Side-chain changes in a minibinder against a HigB family toxin

The target is a type II toxin-antitoxin system HigB family toxin from Imperialibacter, possibly a single domain of it.

Target sequence: MRVIAKRTLKEFWSLYHDSELPLIEWHTIVSKSSWQNPNEVKEVFPSVDFVGNNRAFFNICRNKYRLVVVFRYQIQMVYIRFIGTHKDYDSISNIKEI

Starting minibinder: GPPAAAAAAAAFDIDDDDGDDMSEEELERLIRLAKKDLKQLKKKAKGGSKQIKEDIEFTKRLIKYLKRKLKKKRAARAQ

Computed backbone of the complex, before any changes:
Amino acid sequence: MRVIAKRTLKEFWSLYHDSELPLIEWHTIVSKSSWQNPNEVKEVFPSVDFVGNNRAFFNICRNKYRLVVVFRYQIQMVYIRFIGTHKDYDSISNIKEI
Amino acid sequence: GPPAAAAAAAAFDIDDDDGDDMSEEELERLIRLAKKDLKQLKKKAKGGSKQIKEDIEFTKRLIKYLKRKLKKKRAARAQ
Repeated sequence: MRVIAKRTLKEFWSLYHDSELPLIEWHTIVSKSSWQNPNEVKEVFPSVDFVGNNRAFFNICRNKYRLVVVFRYQIQMVYIRFIGTHKDYDSISNIKEI
Repeated sequence: GPPAAAAAAAAFDIDDDDGDDMSEEELERLIRLAKKDLKQLKKKAKGGSKQIKEDIEFTKRLIKYLKRKLKKKRAARAQ
């Protein structure tokens, strides 16, 4: 699947250096994948949470960071909607509507 | 650091230059598939789902981005 956009991850780990290797690993796994449904994603990432409308969130560095994505299986794309700390995520009232 | 800065970076990063690794053929295919996906999303927009509206807007921006990359790639090949 193609991740849109890797630059968002690069900009994030330039601020939060401990996220670099975990996010590179996440990006590598997703980039090599051809997932067609949520069950295939859960086989690789058992802790992924699907929250409706093909939105999923991942915990990065245990529960330190939240990564929210949208899966577009038909075009084999993954949109990054949010990356931040748990605190950043909890403070954004409208982020769940994206 | 303000949470808005991190969220804003995630929200507008469709201008990712990593798309320069795509061939003209791949860009053309992705544009066709993204247009099909947009059509399906518009059908689902009944009832005013905010998430589906955001997906529509993001998919429109993706198509615009892919077309820009395709134009750049065609111009570079002509040189």

No experiment stands behind these structures or outcomes; all are computed predictions.

The variant p.Leu30Glu/p.Leu41Val/p.Glu54Ile comes out far behind the starting design in the prediction. In that design, Leu30 and Leu41 of the binder's first helix rest on target Met77 and Arg72, while Glu54 in the second helix only grazes the target. The variant has no reliable bound model. A carboxylate would suit the methionine poorly, but the three changes cannot be judged separately.

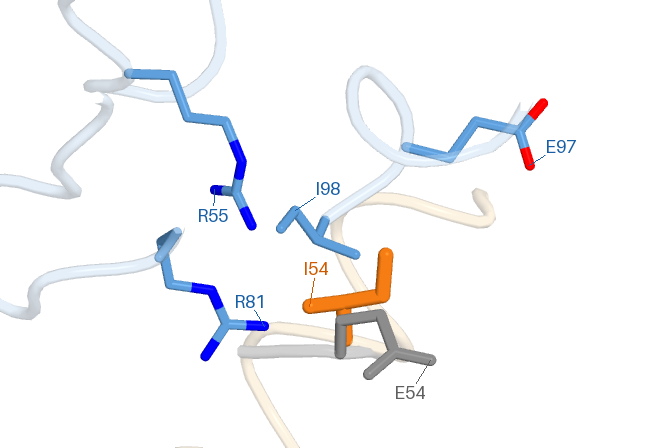
p.Glu54Ile overlaid on the earlier pose near target Arg55, Arg81, Glu97 and Ile98, with the old side chain gray, the new one orange and target residues blue. Each close-up shows one of several predicted models, with close polar atoms joined by dashes; some don't hold up in repeat predictions, and the text doesn't count them.

The changes p.Asp16Glu/p.Asp37Asn/p.Lys50Met are predicted to weaken binding greatly. Binder Asp16, in the long N-terminal loop, has little contact to lose, but Asp37 and Lys50 form salt bridges with target Arg72 and Glu97. Their neutral replacements cannot keep these charge pairs, which may be why the model finds no convincing placement.

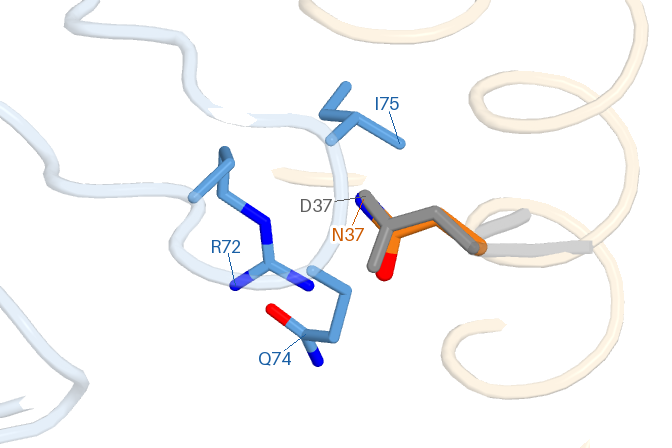
p.Asp37Asn overlaid on the earlier pose, with target Arg72, Gln74 and Ile75.

With p.Asp21Tyr/p.Leu33Lys/p.Phe58Trp, the design comes out behind in the prediction. Binder Asp21 pairs with target Arg2, Leu33 lies against target Ile75, and Phe58 covers target Tyr79 and Arg81. The variant removes a charge partner, brings a charge to a nonpolar contact and enlarges a packed ring. Any of these could matter, and its pose is too uncertain to tell.

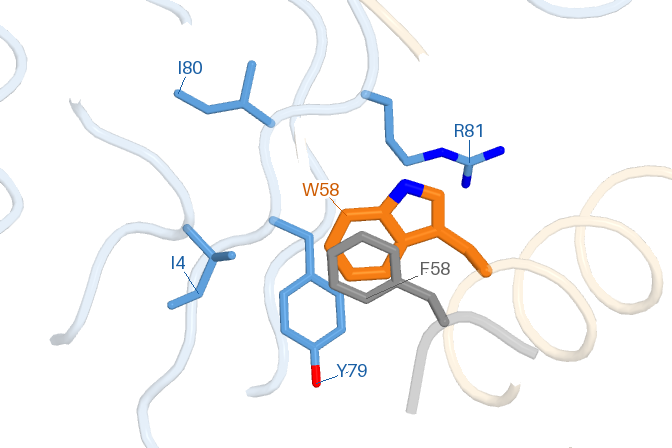
p.Phe58Trp with target Ile4, Tyr79, Ile80 and Arg81.

The combination p.Ala10Gly/p.Gln51Asp/p.Phe58Met falls far behind in the prediction. Binder Ala10 has no lasting contact, whereas Gln51, in the second helix, hydrogen-bonds to target Asn53 and the backbone of target Lys96. Aspartate is shorter and lacks the amide's hydrogen-bond donor, and methionine gives up the flat ring at binder position 58. Both are plausible costs, though no dependable pose emerges.

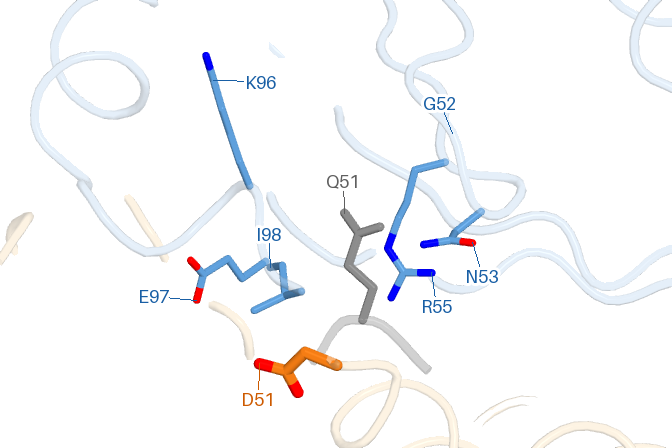
p.Gln51Asp overlaid on the earlier pose, with target Asn53, Arg55, Lys96 and Glu97.

On its own, p.Gln51Arg is predicted to weaken binding. Arginine can donate hydrogen bonds as the binder's glutamine does, but it is longer and brings a positive charge near target Arg55. The starting design may accommodate this poorly; without a trustworthy pose, that remains an inference.

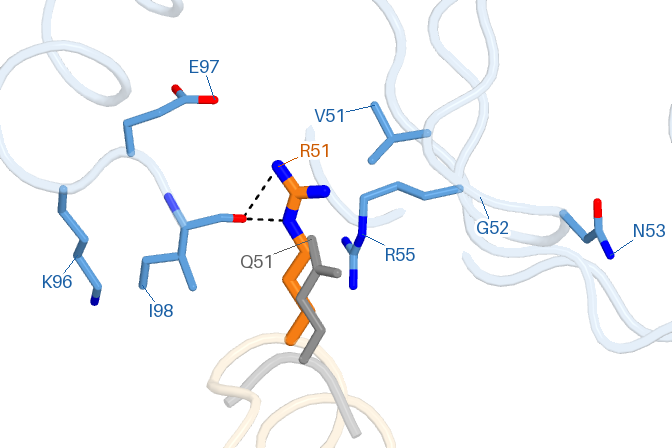
p.Gln51Arg with target Val51, Asn53, Arg55, Lys96 and Glu97.

The single change p.Ala4Ile comes out ahead in the prediction. Near the binder's N terminus, alanine makes no steady contact, while isoleucine reaches target Phe12. Binder Ile52 also settles against target Asn53, although several contacts disappear, including the salt bridge from binder Asp21 to target Arg2. The new nonpolar packing may outweigh those losses. This becomes the best design so far, and Ile4 is carried forward.

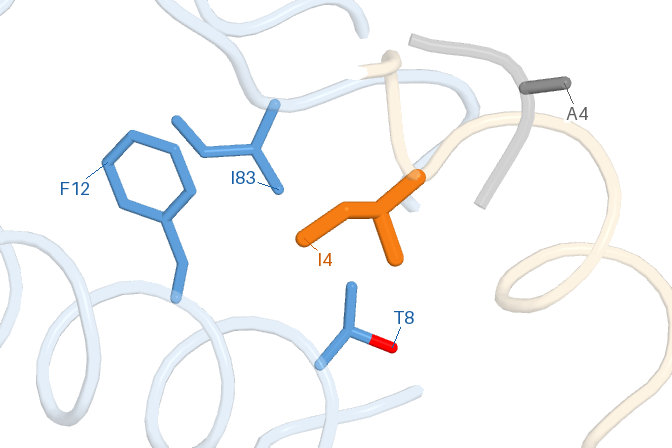
p.Ala4Ile with target Thr8, Phe12 and Ile83, the old binder overlaid on the new pose.

Adding p.Phe12Tyr/p.Asp17Ala/p.Leu33Val is predicted to weaken binding sharply. Binder Phe12 has no steady partner, Asp17 skims target Lys6 and Lys10, and Leu33 leans on target Ile75. A shorter valine and one less acid near the lysines could both hurt, but the complex is not modelled reliably, and these modest contacts hardly explain so large a drop.

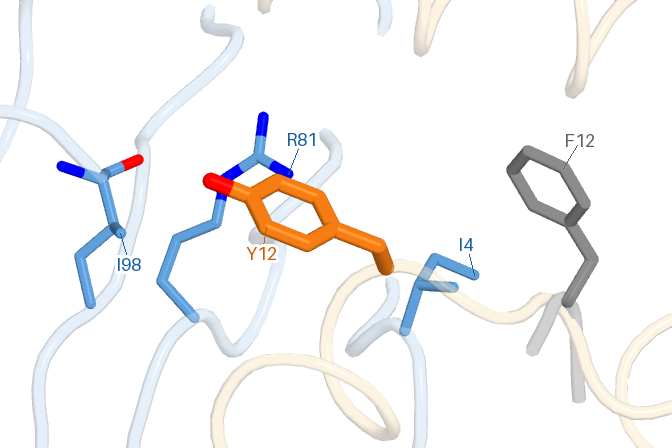
p.Phe12Tyr overlaid on the earlier pose, with target Ile4, Arg81 and Ile98.

The variant p.Leu33Ile/p.Leu41Trp/p.Glu54Arg comes out far behind the best design so far in the prediction. The binder's two leucines contact target Ile75 and Arg72, and its Glu54 lies at the fringe of target Glu97 and Ile98. Tryptophan may crowd the first contact surface, and arginine adds positive charge near an already basic region. No credible pose is available to test either idea.

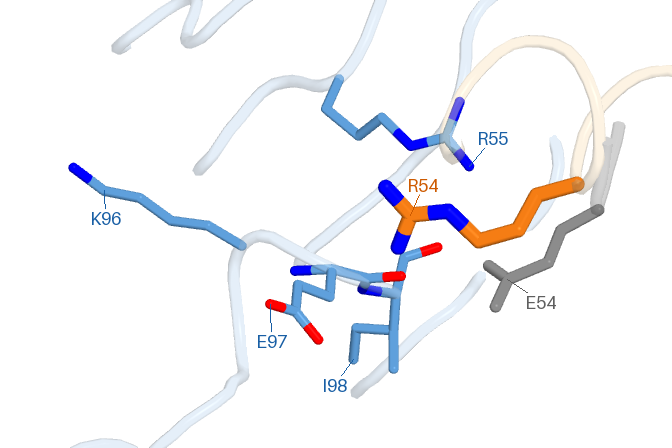
p.Glu54Arg overlaid on the earlier pose, with target Arg55, Lys96, Glu97 and Ile98.

For p.Ala11Tyr/p.Gln51Asp/p.Phe58Met, predicted binding is much weaker. The binder shifts, and its Tyr11 spreads over target Thr8 and the strand around Arg81 to Ile83, where alanine only brushed target Ile4. Binder Met58 touches target Val70, Tyr79 and Arg81. Binder Asp51, however, loses the glutamine's hydrogen bonds to target Asn53 and the Lys96 backbone. Wider packing apparently does not make up for what is lost.

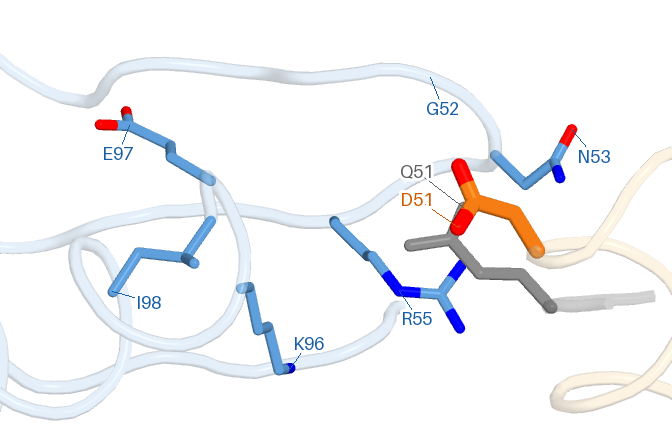
p.Gln51Asp with target Asn53, Arg55, Lys96 and Glu97.

The set p.Ile14Tyr/p.Met22Trp/p.Glu54His lands far behind in the prediction. In the binder's loop, Ile14 sits on target Ile4 and Met22 on target Arg2, while helical Glu54 is peripheral. Larger rings might disturb the loop's fit against this strand, but the binder cannot be placed with confidence and the cause stays open.

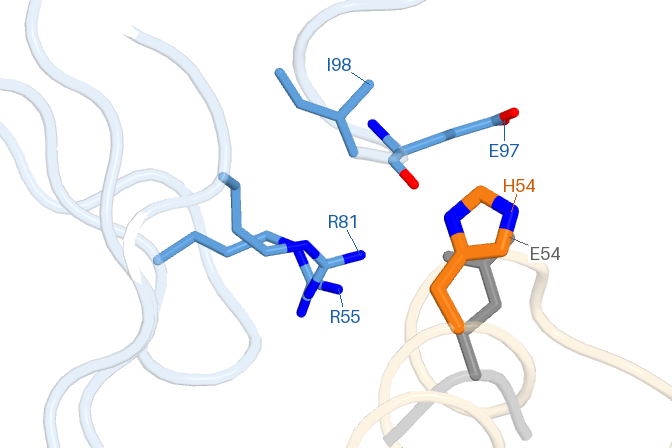
p.Glu54His with target Arg55, Arg81, Glu97 and Ile98.

Together, p.Ala9Gln/p.Ile14Ser/p.Glu54Lys are predicted to weaken binding substantially. Binder Ala9 makes only glancing contact with target Arg81. Serine at binder position 14 offers little nonpolar surface to target Ile4, and lysine at 54 reverses a charge near target Arg55. Either could contribute, though the pose is again unresolved.

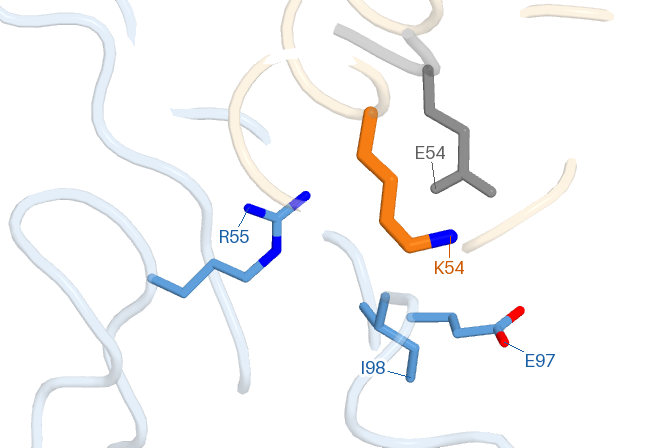
p.Glu54Lys with target Arg55, Glu97 and Ile98.

The variant p.Phe12Thr/p.Asp13Lys/p.Asp37Leu comes out behind in the prediction. Binder position 12 has no steady contact before or after, and Lys13 loses the aspartate's contact with target Arg7. Binder Leu37 lies against target Arg72 and Ile75 but cannot keep the salt bridge to Arg72. Although binder Asp17 finds target Arg2, giving up acids beside two target arginines is a likely cost.

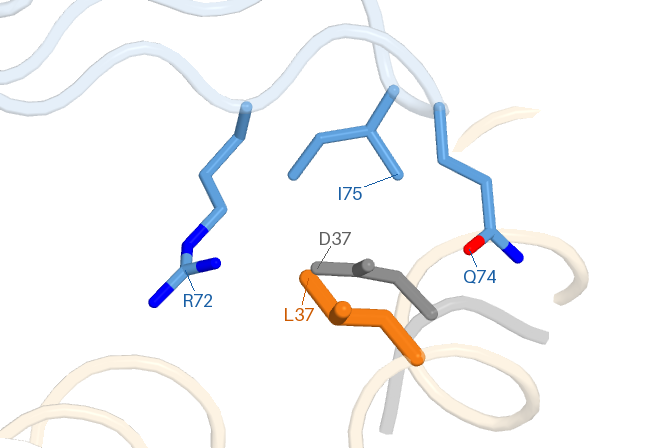
p.Asp37Leu with target Arg72, Gln74 and Ile75.

The changes p.Ile14Phe/p.Gly19Phe/p.Glu54Ile are predicted to strengthen binding. Binder Phe14 keeps the contact with target Ile4, and Phe19 reaches target Arg2 and Met77 from a position where glycine had no steady partner. Binder Ile54 remains peripheral. The pose shifts, and binder Asp15 and Asp21 form salt bridges with target Arg7 and Arg2. Better anchoring of the loop is a reasonable explanation, though no change is isolated. Ile54 also appeared in an earlier variant that fell behind, so it need not have caused that loss. All three changes are kept.

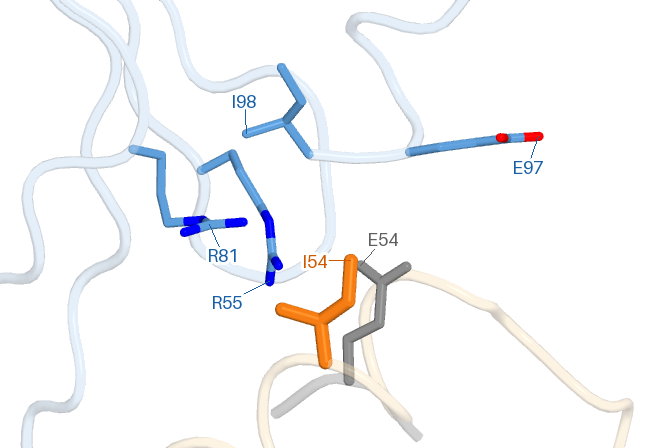
p.Glu54Ile with target Arg55, Arg81, Glu97 and Ile98.

With p.Asp17Glu/p.Gln51Arg/p.Thr59Leu, the design comes out ahead in the prediction. Binder Glu17 forms a salt bridge with target Lys10, and Leu59 meets target Arg72; neither predecessor had a steady contact. Binder Arg51 preserves the glutamine's hydrogen bonds and adds one to the backbone of target Val51, despite the like charge of target Arg55 nearby. Since arginine alone set the starting design back, either its surroundings now suit it or the other changes offset its cost. All three join the best design so far.

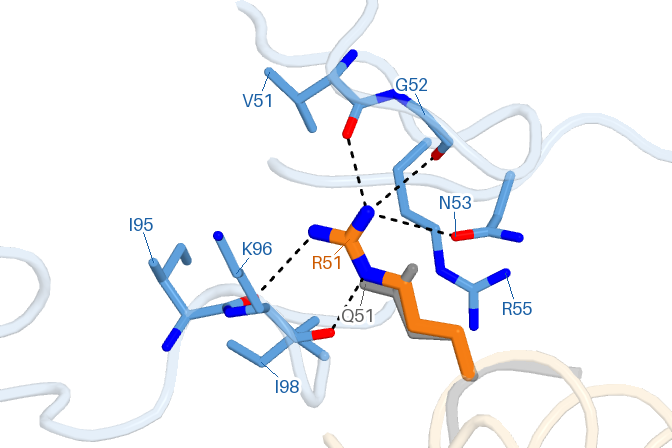
p.Gln51Arg with target Val51, Asn53, Arg55, Lys96 and Ile98.

The change p.Lys36Ile leaves predicted binding about the same. In the binder's first helix, lysine and isoleucine alike only skim target Gln74, so side-chain chemistry seems to matter little here. Lys36 stays.

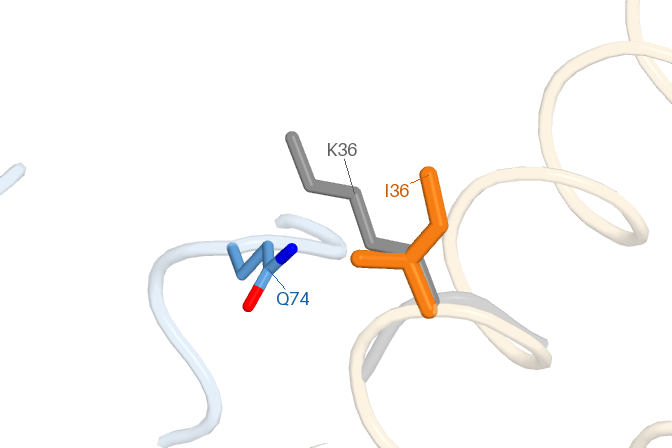
p.Lys36Ile with target Gln74.

The change p.Leu62Gln is predicted to weaken binding greatly. Leucine in the binder's second helix rests on target Met77, whereas glutamine contacts target Tyr79 and hydrogen-bonds to it. The loop suffers too, as binder Phe12 leaves target Tyr79 and Glu17 loses target Lys10. The new hydrogen bond appears a poor exchange for nonpolar contact with the methionine.

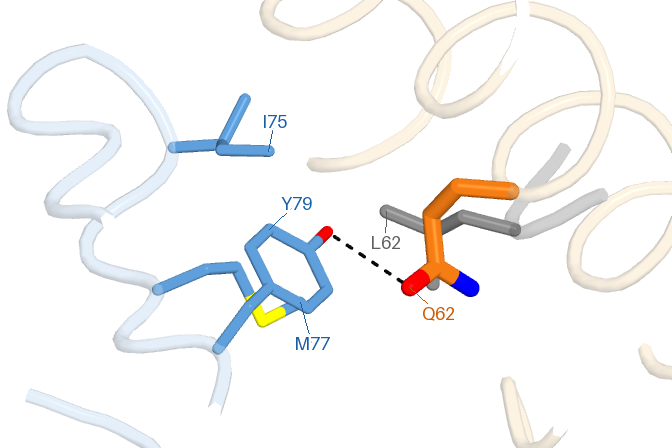
p.Leu62Gln with target Ile75, Met77 and Tyr79.

The combination p.Ala10Glu/p.Glu17Arg/p.Phe19Asn comes out behind in the prediction. Binder position 10 stays out of steady contact, and Arg17 cannot pair with target Lys10 as glutamate did. Binder Asn19 hydrogen-bonds to target Arg2 but gives up the ring's packing across target Arg2, Ile4 and Met77. Binder Asp18 also loses its hold on that first strand, suggesting a more loosely attached loop.

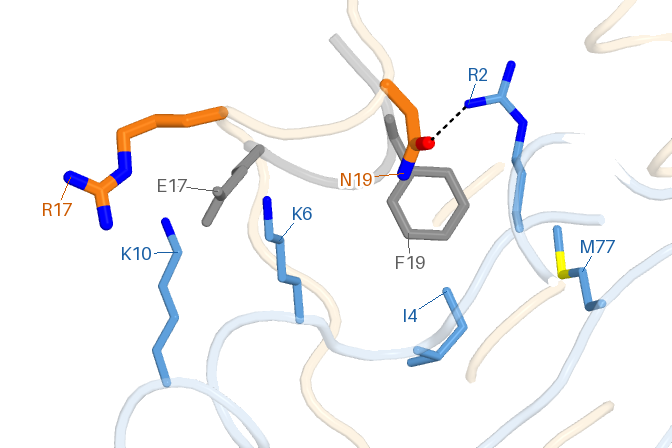
p.Phe19Asn and p.Glu17Arg with target Arg2, Ile4, Lys6, Lys10 and Met77.

On its own, p.Phe58Met is predicted to weaken binding. The binder's phenylalanine spans target Arg72 and Tyr79, while methionine keeps only Tyr79, and the loop contacts of binder Glu17 and Asp18 lapse. A broad, rigid ring probably fills this site better than a flexible chain. The change may therefore have contributed to both earlier losses that included it.

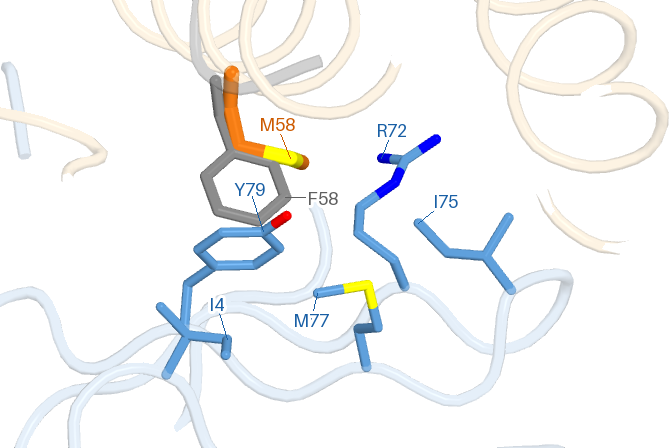
p.Phe58Met with target Ile4, Arg72, Met77 and Tyr79.

The variant p.Pro2Ala/p.Ala5Leu/p.Lys46Ala comes out about level in the prediction. Binder loop positions 2 and 46 have no steady contact in either form, and Leu5 gives up only a faint touch on target Phe82 and Ile83. The interface seems to depend little on these side chains, and the changes are not kept.

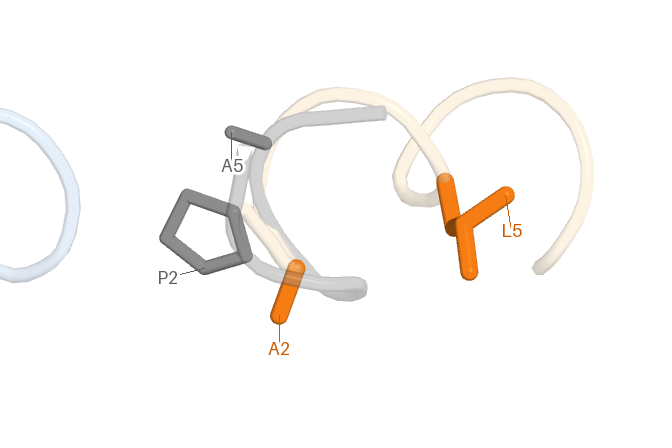
p.Ala5Leu and p.Pro2Ala, with the old binder overlaid on the new pose and no target residue close enough to draw.

The best design overall carries p.Ala4Ile/p.Ile14Phe/p.Asp17Glu/p.Gly19Phe/p.Gln51Arg/p.Glu54Ile/p.Thr59Leu. It comes out far ahead of the starting design in the prediction, with a confidently modelled interface.

Final sequence: GPPIAAAAAAAFDFDDEDFDDMSEEELERLIRLAKKDLKQLKKKAKGGSKRIKIDIEFLKRLIKYLKRKLKKKRAARAQ

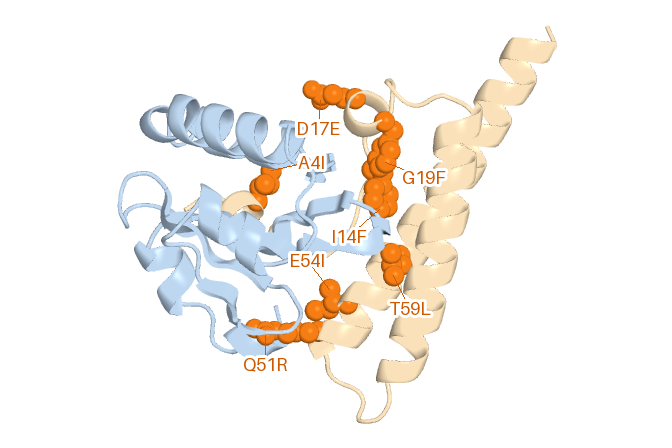
The final complex, with the target pale blue, the binder pale orange and side chains that differ from the start as orange spheres.

The predictions favor a binder that covers the target's exposed strands with nonpolar side chains and meets the surrounding positive charges with acids. Single changes give the clearest support to an aromatic ring at binder position 58, against target Arg72 and Tyr79, and leucine at 62, against target Met77. Isoleucine at binder position 4 also helps, although its contact with target Phe12 is not among those seen in the final model. Binder Phe14 and Phe19 cover target Ile4, Leu59 lies on target Arg72 and Leu30 on target Ile75, but their individual contributions are untested.

Among the acids, binder Asp15, Glu17 and Asp21 pair with target Arg7, Lys10 and Arg2. Binder Asp37 and Asp55 engage target Arg72, with Asp55 also reaching target Arg55. Binder position 51 appears to need a long hydrogen-bond donor for target Asn53 and the Lys96 backbone: glutamine serves, while arginine features in a predicted gain only alongside other changes.

The predictions disfavor a polar side chain at binder position 62 and methionine at 58. With less certainty, because other changes came with them, they also disfavor aspartate at 51, small polar residues at 14 or 19, positive charge at 54, and removal of the acids that pair with target arginines and lysines. The changes tried at binder positions 2, 5, 36 and 46 make little predicted difference.